User: The target is the PAS domain-containing protein from Kiloniella laminariae: MYNVKDILDCSETGDVTRHWLYLTQTGVVPSLSDMDPVHFPKALPHISLFKYNPEDDDYYCRLAGEDVSNAHSIRMKGKNLSVLYPDEQFKTIRMHWNSVRSRKEALVVSCELHHSVKIIPSLHVILPLKEDESDELVMSISVYRYDVDYFHNDDVSRSYKYTYITDEIRQSLLNS

The starting minibinder is: SNEDDAFVELIRPILRLALFNAEQAREAGDDDDDDGFYLEEEEQEQLLEEARKMTIDERKAVAREAWQNAISDRPRRRRR

Co-folded model of the target and the binder:
Amino acid sequence: MYNVKDILDCSETGDVTRHWLYLTQTGVVPSLSDMDPVHFPKALPHISLFKYNPEDDDYYCRLAGEDVSNAHSIRMKGKNLSVLYPDEQFKTIRMHWNSVRSRKEALVVSCELHHSVKIIPSLHVILPLKEDESDELVMSISVYRYDVDYFHNDDVSRSYKYTYITDEIRQSLLNS
Amino acid sequence: SNEDDAFVELIRPILRLALFNAEQAREAGDDDDDDGFYLEEEEQEQLLEEARKMTIDERKAVAREAWQNAISDRPRRRRR
């Protein structure tokens, strides 16, 4: 299982997370336009951008990087989150993403996939963003260490660790 | 320096993101303005070689423009 420090040490997730944390120093969710890719080029293959639709309580994918799309083995752009995951996984992800938006805090997710004797990790950061004053977005950075045909595999078990980056954690990270 | 190394590799990831985004839009049956944004693999490598000759500020400008195009909810009207 990865902790918050491990997320920041992984350049695919760390650079963009530090950039987001810098932008949130006033306790305001950054706009998408404030995100500057100069600070996170290594995140770009792993990035996905979703717009929250309150009418459906679902998330619409506007953009997905090549590596995260290949990991899903389907076209992500233009699809709802509910289509990208089995129903039980979708409901859990939705619950956490809704919490990310209401808390206005980044979420670190460490996942371990157990298949036979193998333990295969994946690493995720979920960042709330705004577009215009009324639209709420979620940016996800997902690093998979495996071929993700496992998303629909019933022979695996998954364990998760969820850590919200609270003001306490943020201060600790920015001071180190 | 580590910052210079990161900027040298700035253009490849953003170029691939922009090309992939345009491809995904076409596969969705969208007849959008990305009709002309397509590069063969050899053209991509040539563009990357040209990027090595750019200043850091030039690379940043290219990356920021490509990013804005990729994250746009609707591509800008380019006719068609």

Advisor: All structures and binding outcomes here come from computed models of the interface, not from measurements.

User: The first variant mutates binder helix 1: Leu17→Tyr, Asn21→Leu and Glu27→Asp. Leu17 packs against target Leu44 and Leu63, Asn21 hydrogen-bonds to target Lys77, and Glu27 grazes target Arg75. What happens?

Advisor: Predicted binding is greatly reduced, so the starting design stays the reference. Tyr17 keeps both leucine contacts, but Leu21 cannot form the side-chain hydrogen bond, which may contribute.

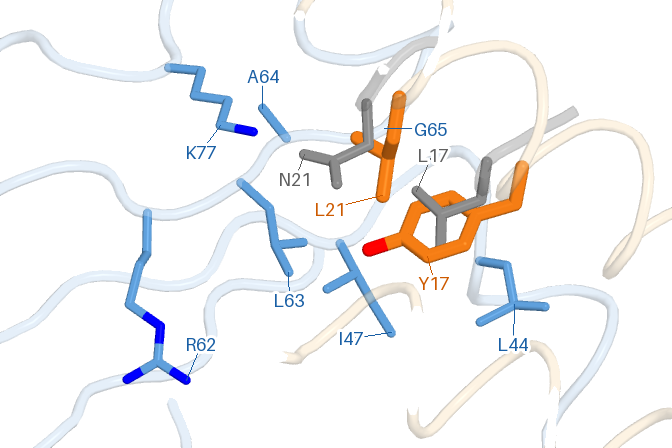
Leu17→Tyr and Asn21→Leu near target Leu44, Leu63 and Lys77, with old side chains gray, new ones orange and target residues blue. Dashes in these pictures mark polar contacts in a single prediction; a bond that most other predictions lack is treated as absent in the text.

User: What about Phe20→Leu with Ala25→Asp? Phe20 covers target Ala64, Gly65, Glu66 and Ser69; Ala25 brushes target Lys77.

Advisor: The pair is predicted to weaken binding. Leu20 reaches only Gly65 and Glu66, and Asp25 finds no partner. A broad ring probably covers this stretch better.

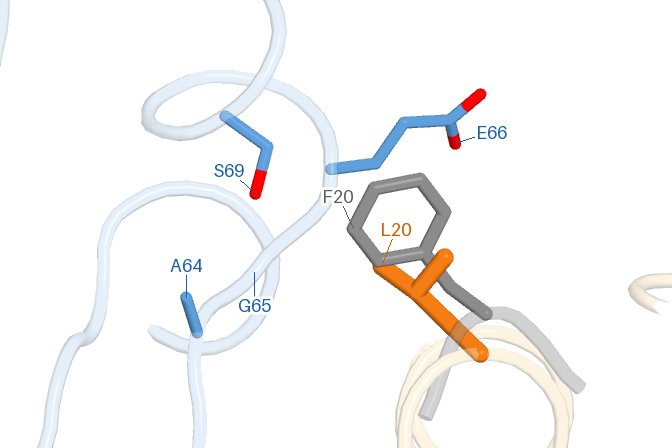
Phe20→Leu beside target Ala64, Gly65, Glu66 and Ser69.

User: Next come Ala25→Ser, Ala70→Leu in helix 3, and Asp73→Lys in the following loop. The alanines skim target Lys77 and Leu63 respectively, and Asp73 salt-bridges target Arg62.

Advisor: Predicted binding is improved, and this becomes the reference. Ser25 hydrogen-bonds to Lys77, Leu70 packs against Leu63, and Lys73 switches to target Asp132 and Asp135. Added nonpolar contact and complementary charge could both help.

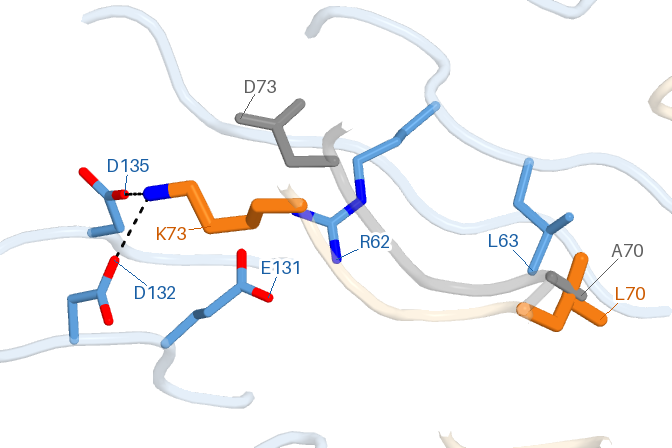
Asp73→Lys and Ala70→Leu near target Arg62, Leu63, Asp132 and Asp135.

User: And Asp35→Arg, Leu70→Gln and Ile71→Ala? Loop residue Asp35 grazes target Lys77, Leu70 meets target Leu63, and Ile71 rests on target Leu32.

Advisor: Together they are predicted to be damaging. Arg35 puts positive charge near Lys77, and polar Gln70 largely leaves Leu63; either could be costly. Ala71 retains the Leu32 contact.

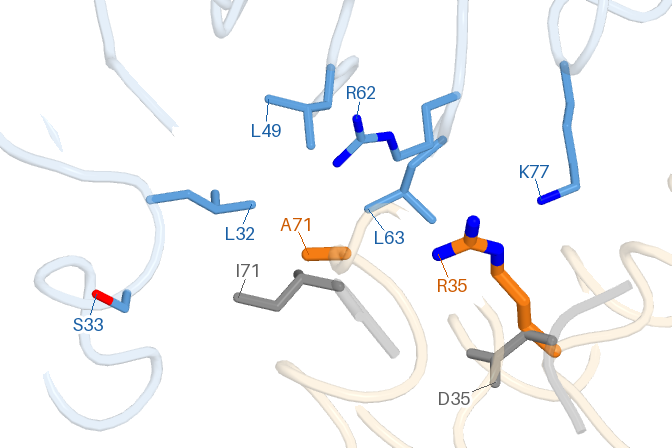
Ile71→Ala and Asp35→Arg near target Leu32, Arg62 and Lys77.

User: How do Leu17→Glu, Gln24→Leu and Asp35→Pro fare? Leu17 contacts target Leu44 and Leu63, Gln24 lies against target Arg75 and Lys77, and Asp35 is at Lys77's edge.

Advisor: Predicted binding is sharply reduced. None of the new residues holds a steady target contact, so the blame is hard to place.

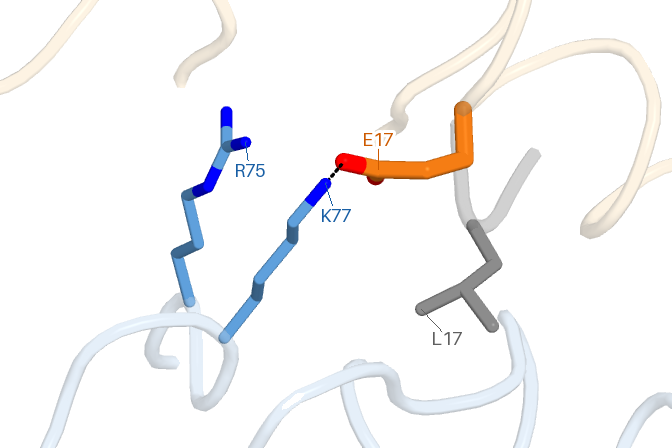
Leu17→Glu with target Arg75 and Lys77, the old binder overlaid on the new pose.

User: Suppose Leu17→Glu, at those same target leucines, comes with Glu23→Gln, where Glu23 has no target partner.

Advisor: That is predicted to weaken binding greatly. Glu17 loses Leu63 and hydrogen-bonds to the backbone of target Glu66, close to its negative charge. Lost packing and repulsion may matter in this design.

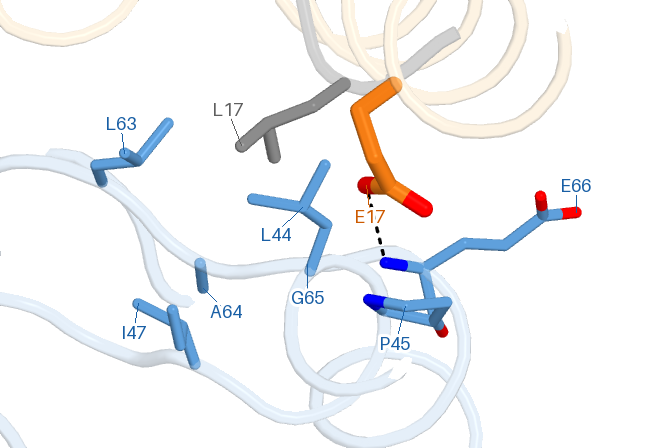
Leu17→Glu near target Leu44, Leu63 and Glu66.

User: Now Arg64→Met, Leu70→Phe and Lys73→Met. Arg64, in helix 3, salt-bridges target Asp36, Leu70 touches target Leu63, and Lys73 pairs with target Asp132 and Asp135.

Advisor: The combination is predicted to be very damaging. Phe70 still meets Leu63, but neutral methionines cannot form those salt bridges, a plausible cause.

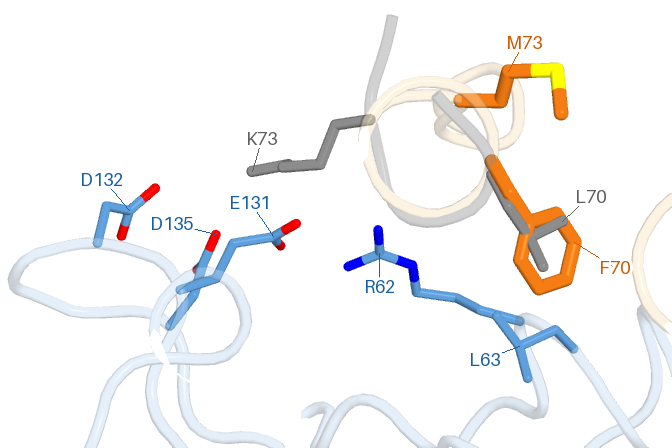
Lys73→Met and Leu70→Phe near target Leu63, Asp132 and Asp135.

User: What of Glu9→Tyr and Leu70→Tyr? Glu9, in helix 1, skims target Pro41, while Leu70 sits on target Leu63.

Advisor: Predicted binding is reduced. Neither tyrosine settles on the target, and binder Lys73 loses target Asp132. The larger, more polar ring may fit poorly at position 70.

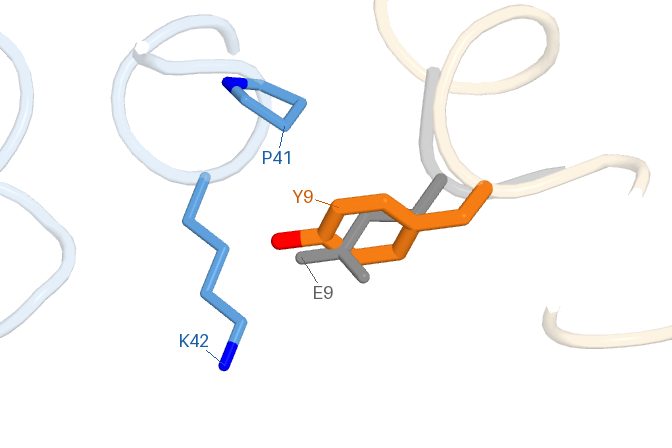
Glu9→Tyr near target Pro41 and Lys42.

User: And Arg64→Gly with Leu70→Ser? Arg64 engages target Asp36 and Val38; Leu70 contacts target Leu63.

Advisor: A large reduction in binding is predicted. Gly64 loses both partners and Ser70 hardly reaches Leu63. Besides the missing side-chain contacts, glycine may loosen the helix.

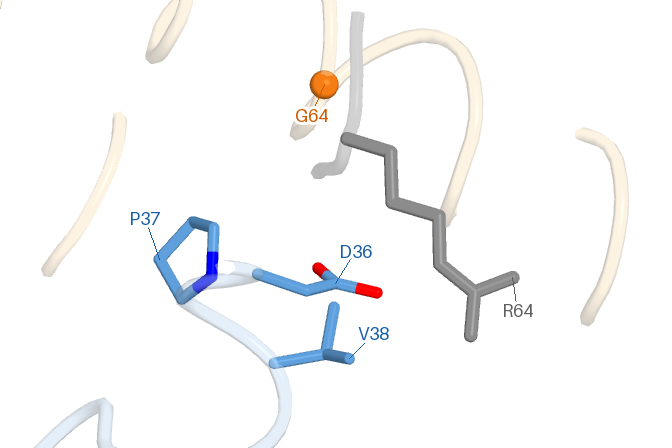
Arg64→Gly opposite target Asp36, Pro37 and Val38.

User: Next are Phe20→His and Gln24→Ala. Phe20 spans target Ala64, Gly65, Glu66 and Ser69, and Gln24 touches target Arg75 and Lys77.

Advisor: These are predicted to weaken binding. His20 gains hydrogen bonds to Ser69 and Arg75 but leaves Ala64, while Ala24 misses Lys77. The polar bonds apparently do not repay the lost packing.

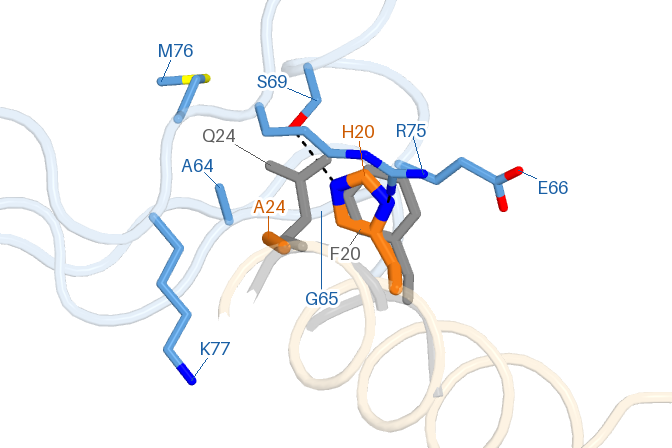
Phe20→His and Gln24→Ala near target Ala64, Ser69, Arg75 and Lys77.

User: What about Ala28→Glu and Gln68→His? Ala28, in helix 1, packs against target Arg75; Gln68, in helix 3, hydrogen-bonds to the backbone of target Ser33.

Advisor: Predicted binding is reduced. Glu28 touches Arg75 without forming a salt bridge, and His68 loses the hydrogen bond, perhaps lacking glutamine's flexible reach.

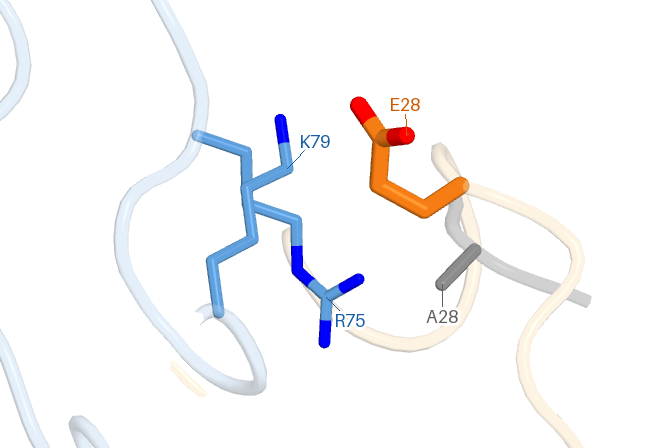
Ala28→Glu near target Arg75 and Lys79.

User: Then Asn21→Gln, Gln24→Phe and Lys60→Met? Asn21 hydrogen-bonds to target Ala64 and Lys77, Gln24 contacts target Arg75 and Lys77, and Lys60, in helix 3, leans on target Val38.

Advisor: They are predicted to be highly damaging. Met60 keeps Val38 and Gln21 keeps Ala64, but both Gln21 and Phe24 lose Lys77. That region may suit the original, smaller amides.

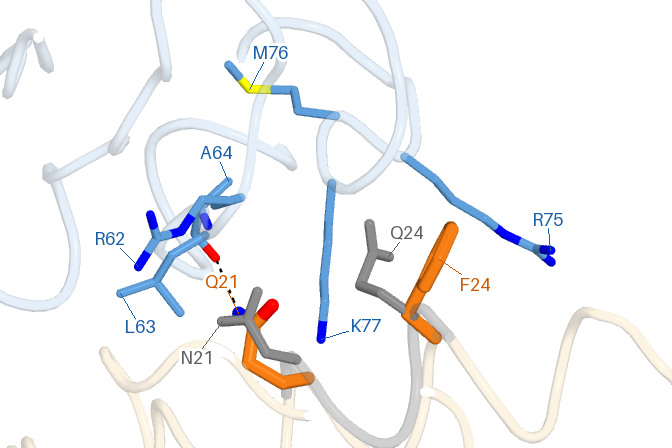
Asn21→Gln and Gln24→Phe near target Ala64, Arg75 and Lys77.

User: How about Pro13→Ala and Trp67→Phe? Pro13, in helix 1, touches target Leu44. Trp67, in helix 3, packs against target Pro37, Phe40, Leu44 and Met139 and hydrogen-bonds to target Met35's backbone.

Advisor: This pair is predicted to strengthen binding and becomes the reference. Ala13 keeps Leu44; Phe67 keeps Pro37, Phe40 and Leu44 but gives up both methionines. Binder Phe7 gains target Val38, and binder Leu10 gains target Pro37 and Pro41. Removing proline may regularize helix 1, or the smaller ring may allow closer seating.

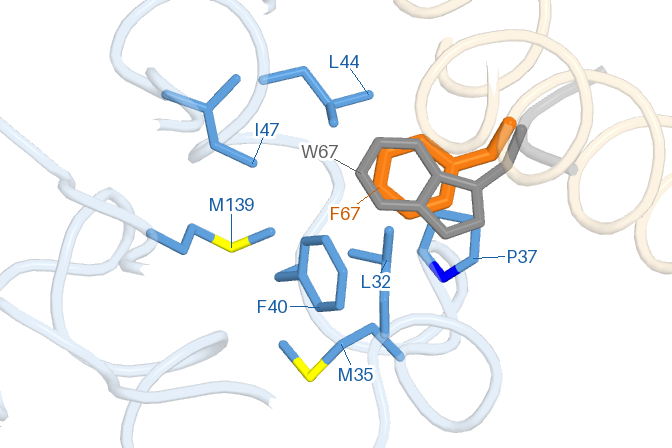
Trp67→Phe among target Met35, Pro37, Phe40, Leu44 and Met139.

User: On this reference, what do Leu17→Glu and Ile71→Val do? Leu17 now touches only target Leu63. Ile71 contacts target Leu32, and its backbone hydrogen-bonds to target Arg62.

Advisor: Predicted binding is essentially unchanged, and the reference stays. Val71 preserves both interactions. Glu17 again bonds to target Glu66's backbone near its charge, so its contacts do not explain the milder result. Its cost seems to depend on the surrounding design.

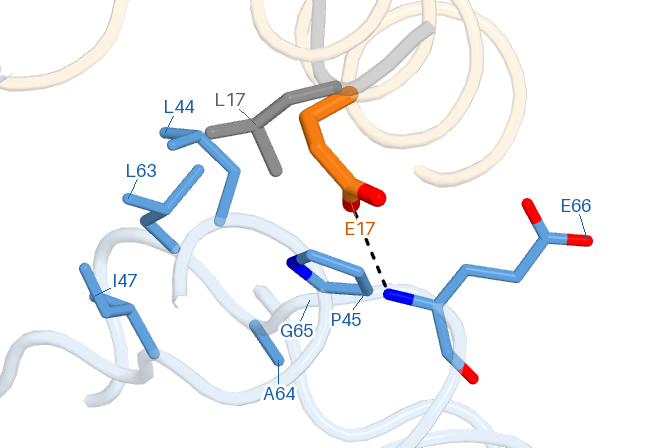
Leu17→Glu near target Leu44, Leu63 and Glu66.

User: And Arg59→Gln with Leu70→Met? Arg59, in helix 3, has no target partner, and Leu70 packs against target Leu63.

Advisor: Both together are predicted to be tolerated, though neither is kept. Gln59 stays free, and Met70 still meets Leu63, probably because it is similarly sized and nonpolar.

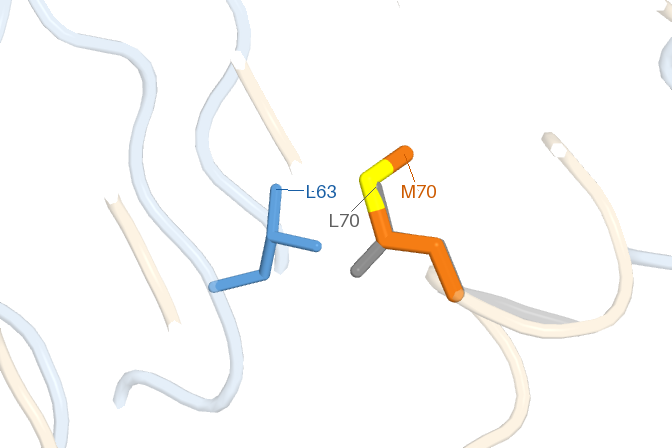
Leu70→Met beside target Leu63.

User: What if Arg59→Gln comes with Asp57→Glu? Neither helix 3 residue has a steady target contact.

Advisor: Predicted binding is about the same, so the reference stands. The replacements also stay off the target, which likely explains it.

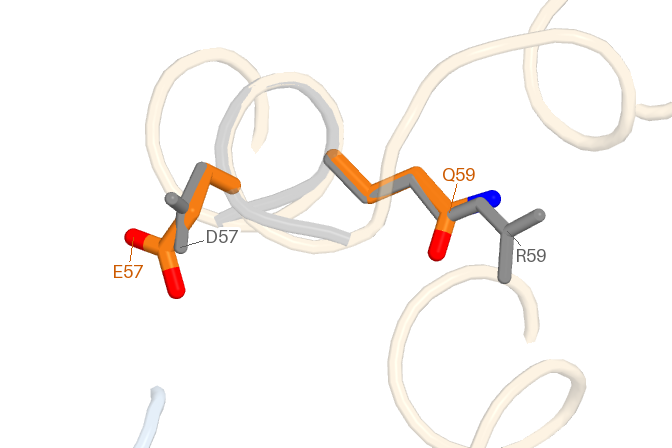
Asp57→Glu and Arg59→Gln, with no target residue close enough to draw.

User: Now Leu17→Ile, Phe20→Leu and Arg64→Met. Leu17 meets target Leu63, Phe20 covers target Gly65, Glu66 and Ser69, and Arg64 salt-bridges target Asp36.

Advisor: This variant is predicted to weaken binding severely. Ile17 trades Leu63 for target Leu44 and Gly65, Leu20 only grazes its patch, and Met64 touches Asp36 without a salt bridge. These losses probably add up.

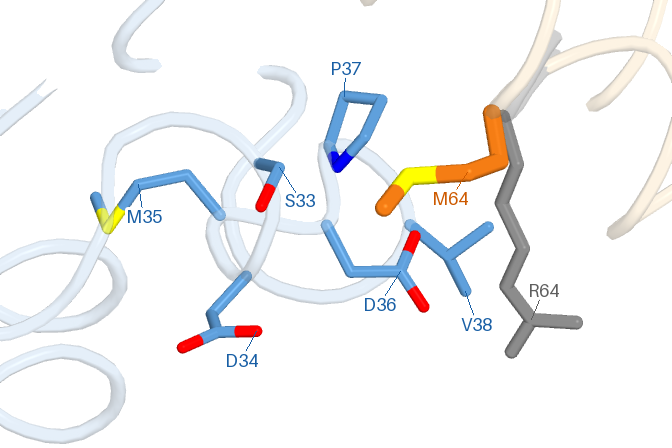
Arg64→Met near target Met35, Asp36 and Val38.

User: What about Phe7→Leu and Phe20→Asn? Phe7, just before helix 1, rests on target Val38, and Phe20 on target Gly65, Glu66 and Ser69.

Advisor: Predicted binding is reduced. Leu7 loses Val38 and Asn20 merely brushes Glu66, suggesting that these smaller side chains cannot reach as the rings do.

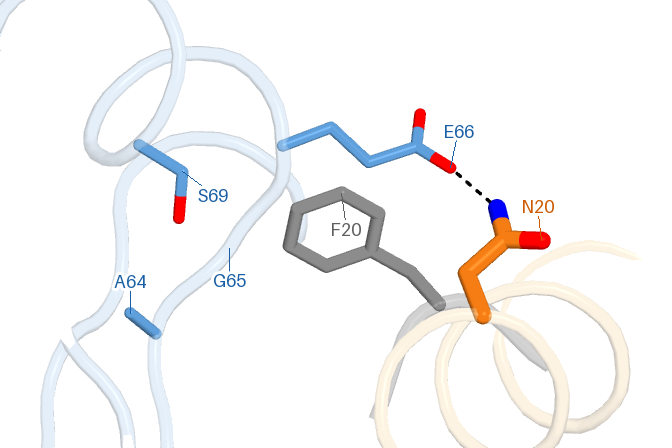
Phe20→Asn beside target Ala64, Gly65, Glu66 and Ser69.

User: Which design is best overall, and what does this target want?

Advisor: The best carries Pro13→Ala, Ala25→Ser, Trp67→Phe, Ala70→Leu and Asp73→Lys. Its predicted binding is greatly improved over the start, with a confidently modelled interface: SNEDDAFVELIRAILRLALFNAEQSREAGDDDDDDGFYLEEEEQEQLLEEARKMTIDERKAVAREAFQNLISKRPRRRRR

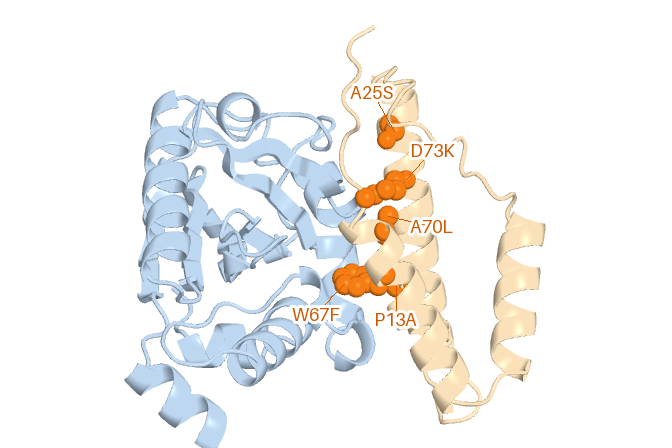
The final complex, with the target pale blue, the binder pale orange and side chains that differ from the start as orange spheres.

Because the mutations came in groups, individual roles remain inferences. The predictions favor nonpolar binder residues over target Pro37, Val38, Phe40, Pro41 and Leu44, supplied by Phe7, Leu10, Ala13, Ile14 and Phe67. They also favor phenylalanine at binder position 20 over target Gly65, Glu66 and Ser69, leucine or methionine at 70 against target Leu63, and isoleucine or valine at 71 against target Leu32. Leucine is the safest choice at 17.

Among polar contacts, they favor binder Asn21 and Gln24 at target Lys77, Gln68 reaching the target backbone, and positive charges facing target acids: Arg16 with Glu66, Arg64 with Asp36, and the loop after helix 3 with Glu131 and Asp132, where Arg74 rather than Lys73 makes the final salt bridges. Binder positions 57 and 59 appear permissive.

The changes to avoid, judging by the variants predicted to weaken binding, are removing the charge at 64, shrinking Phe20, replacing the amides at 21 and 24, and putting polar or aromatic side chains at 70.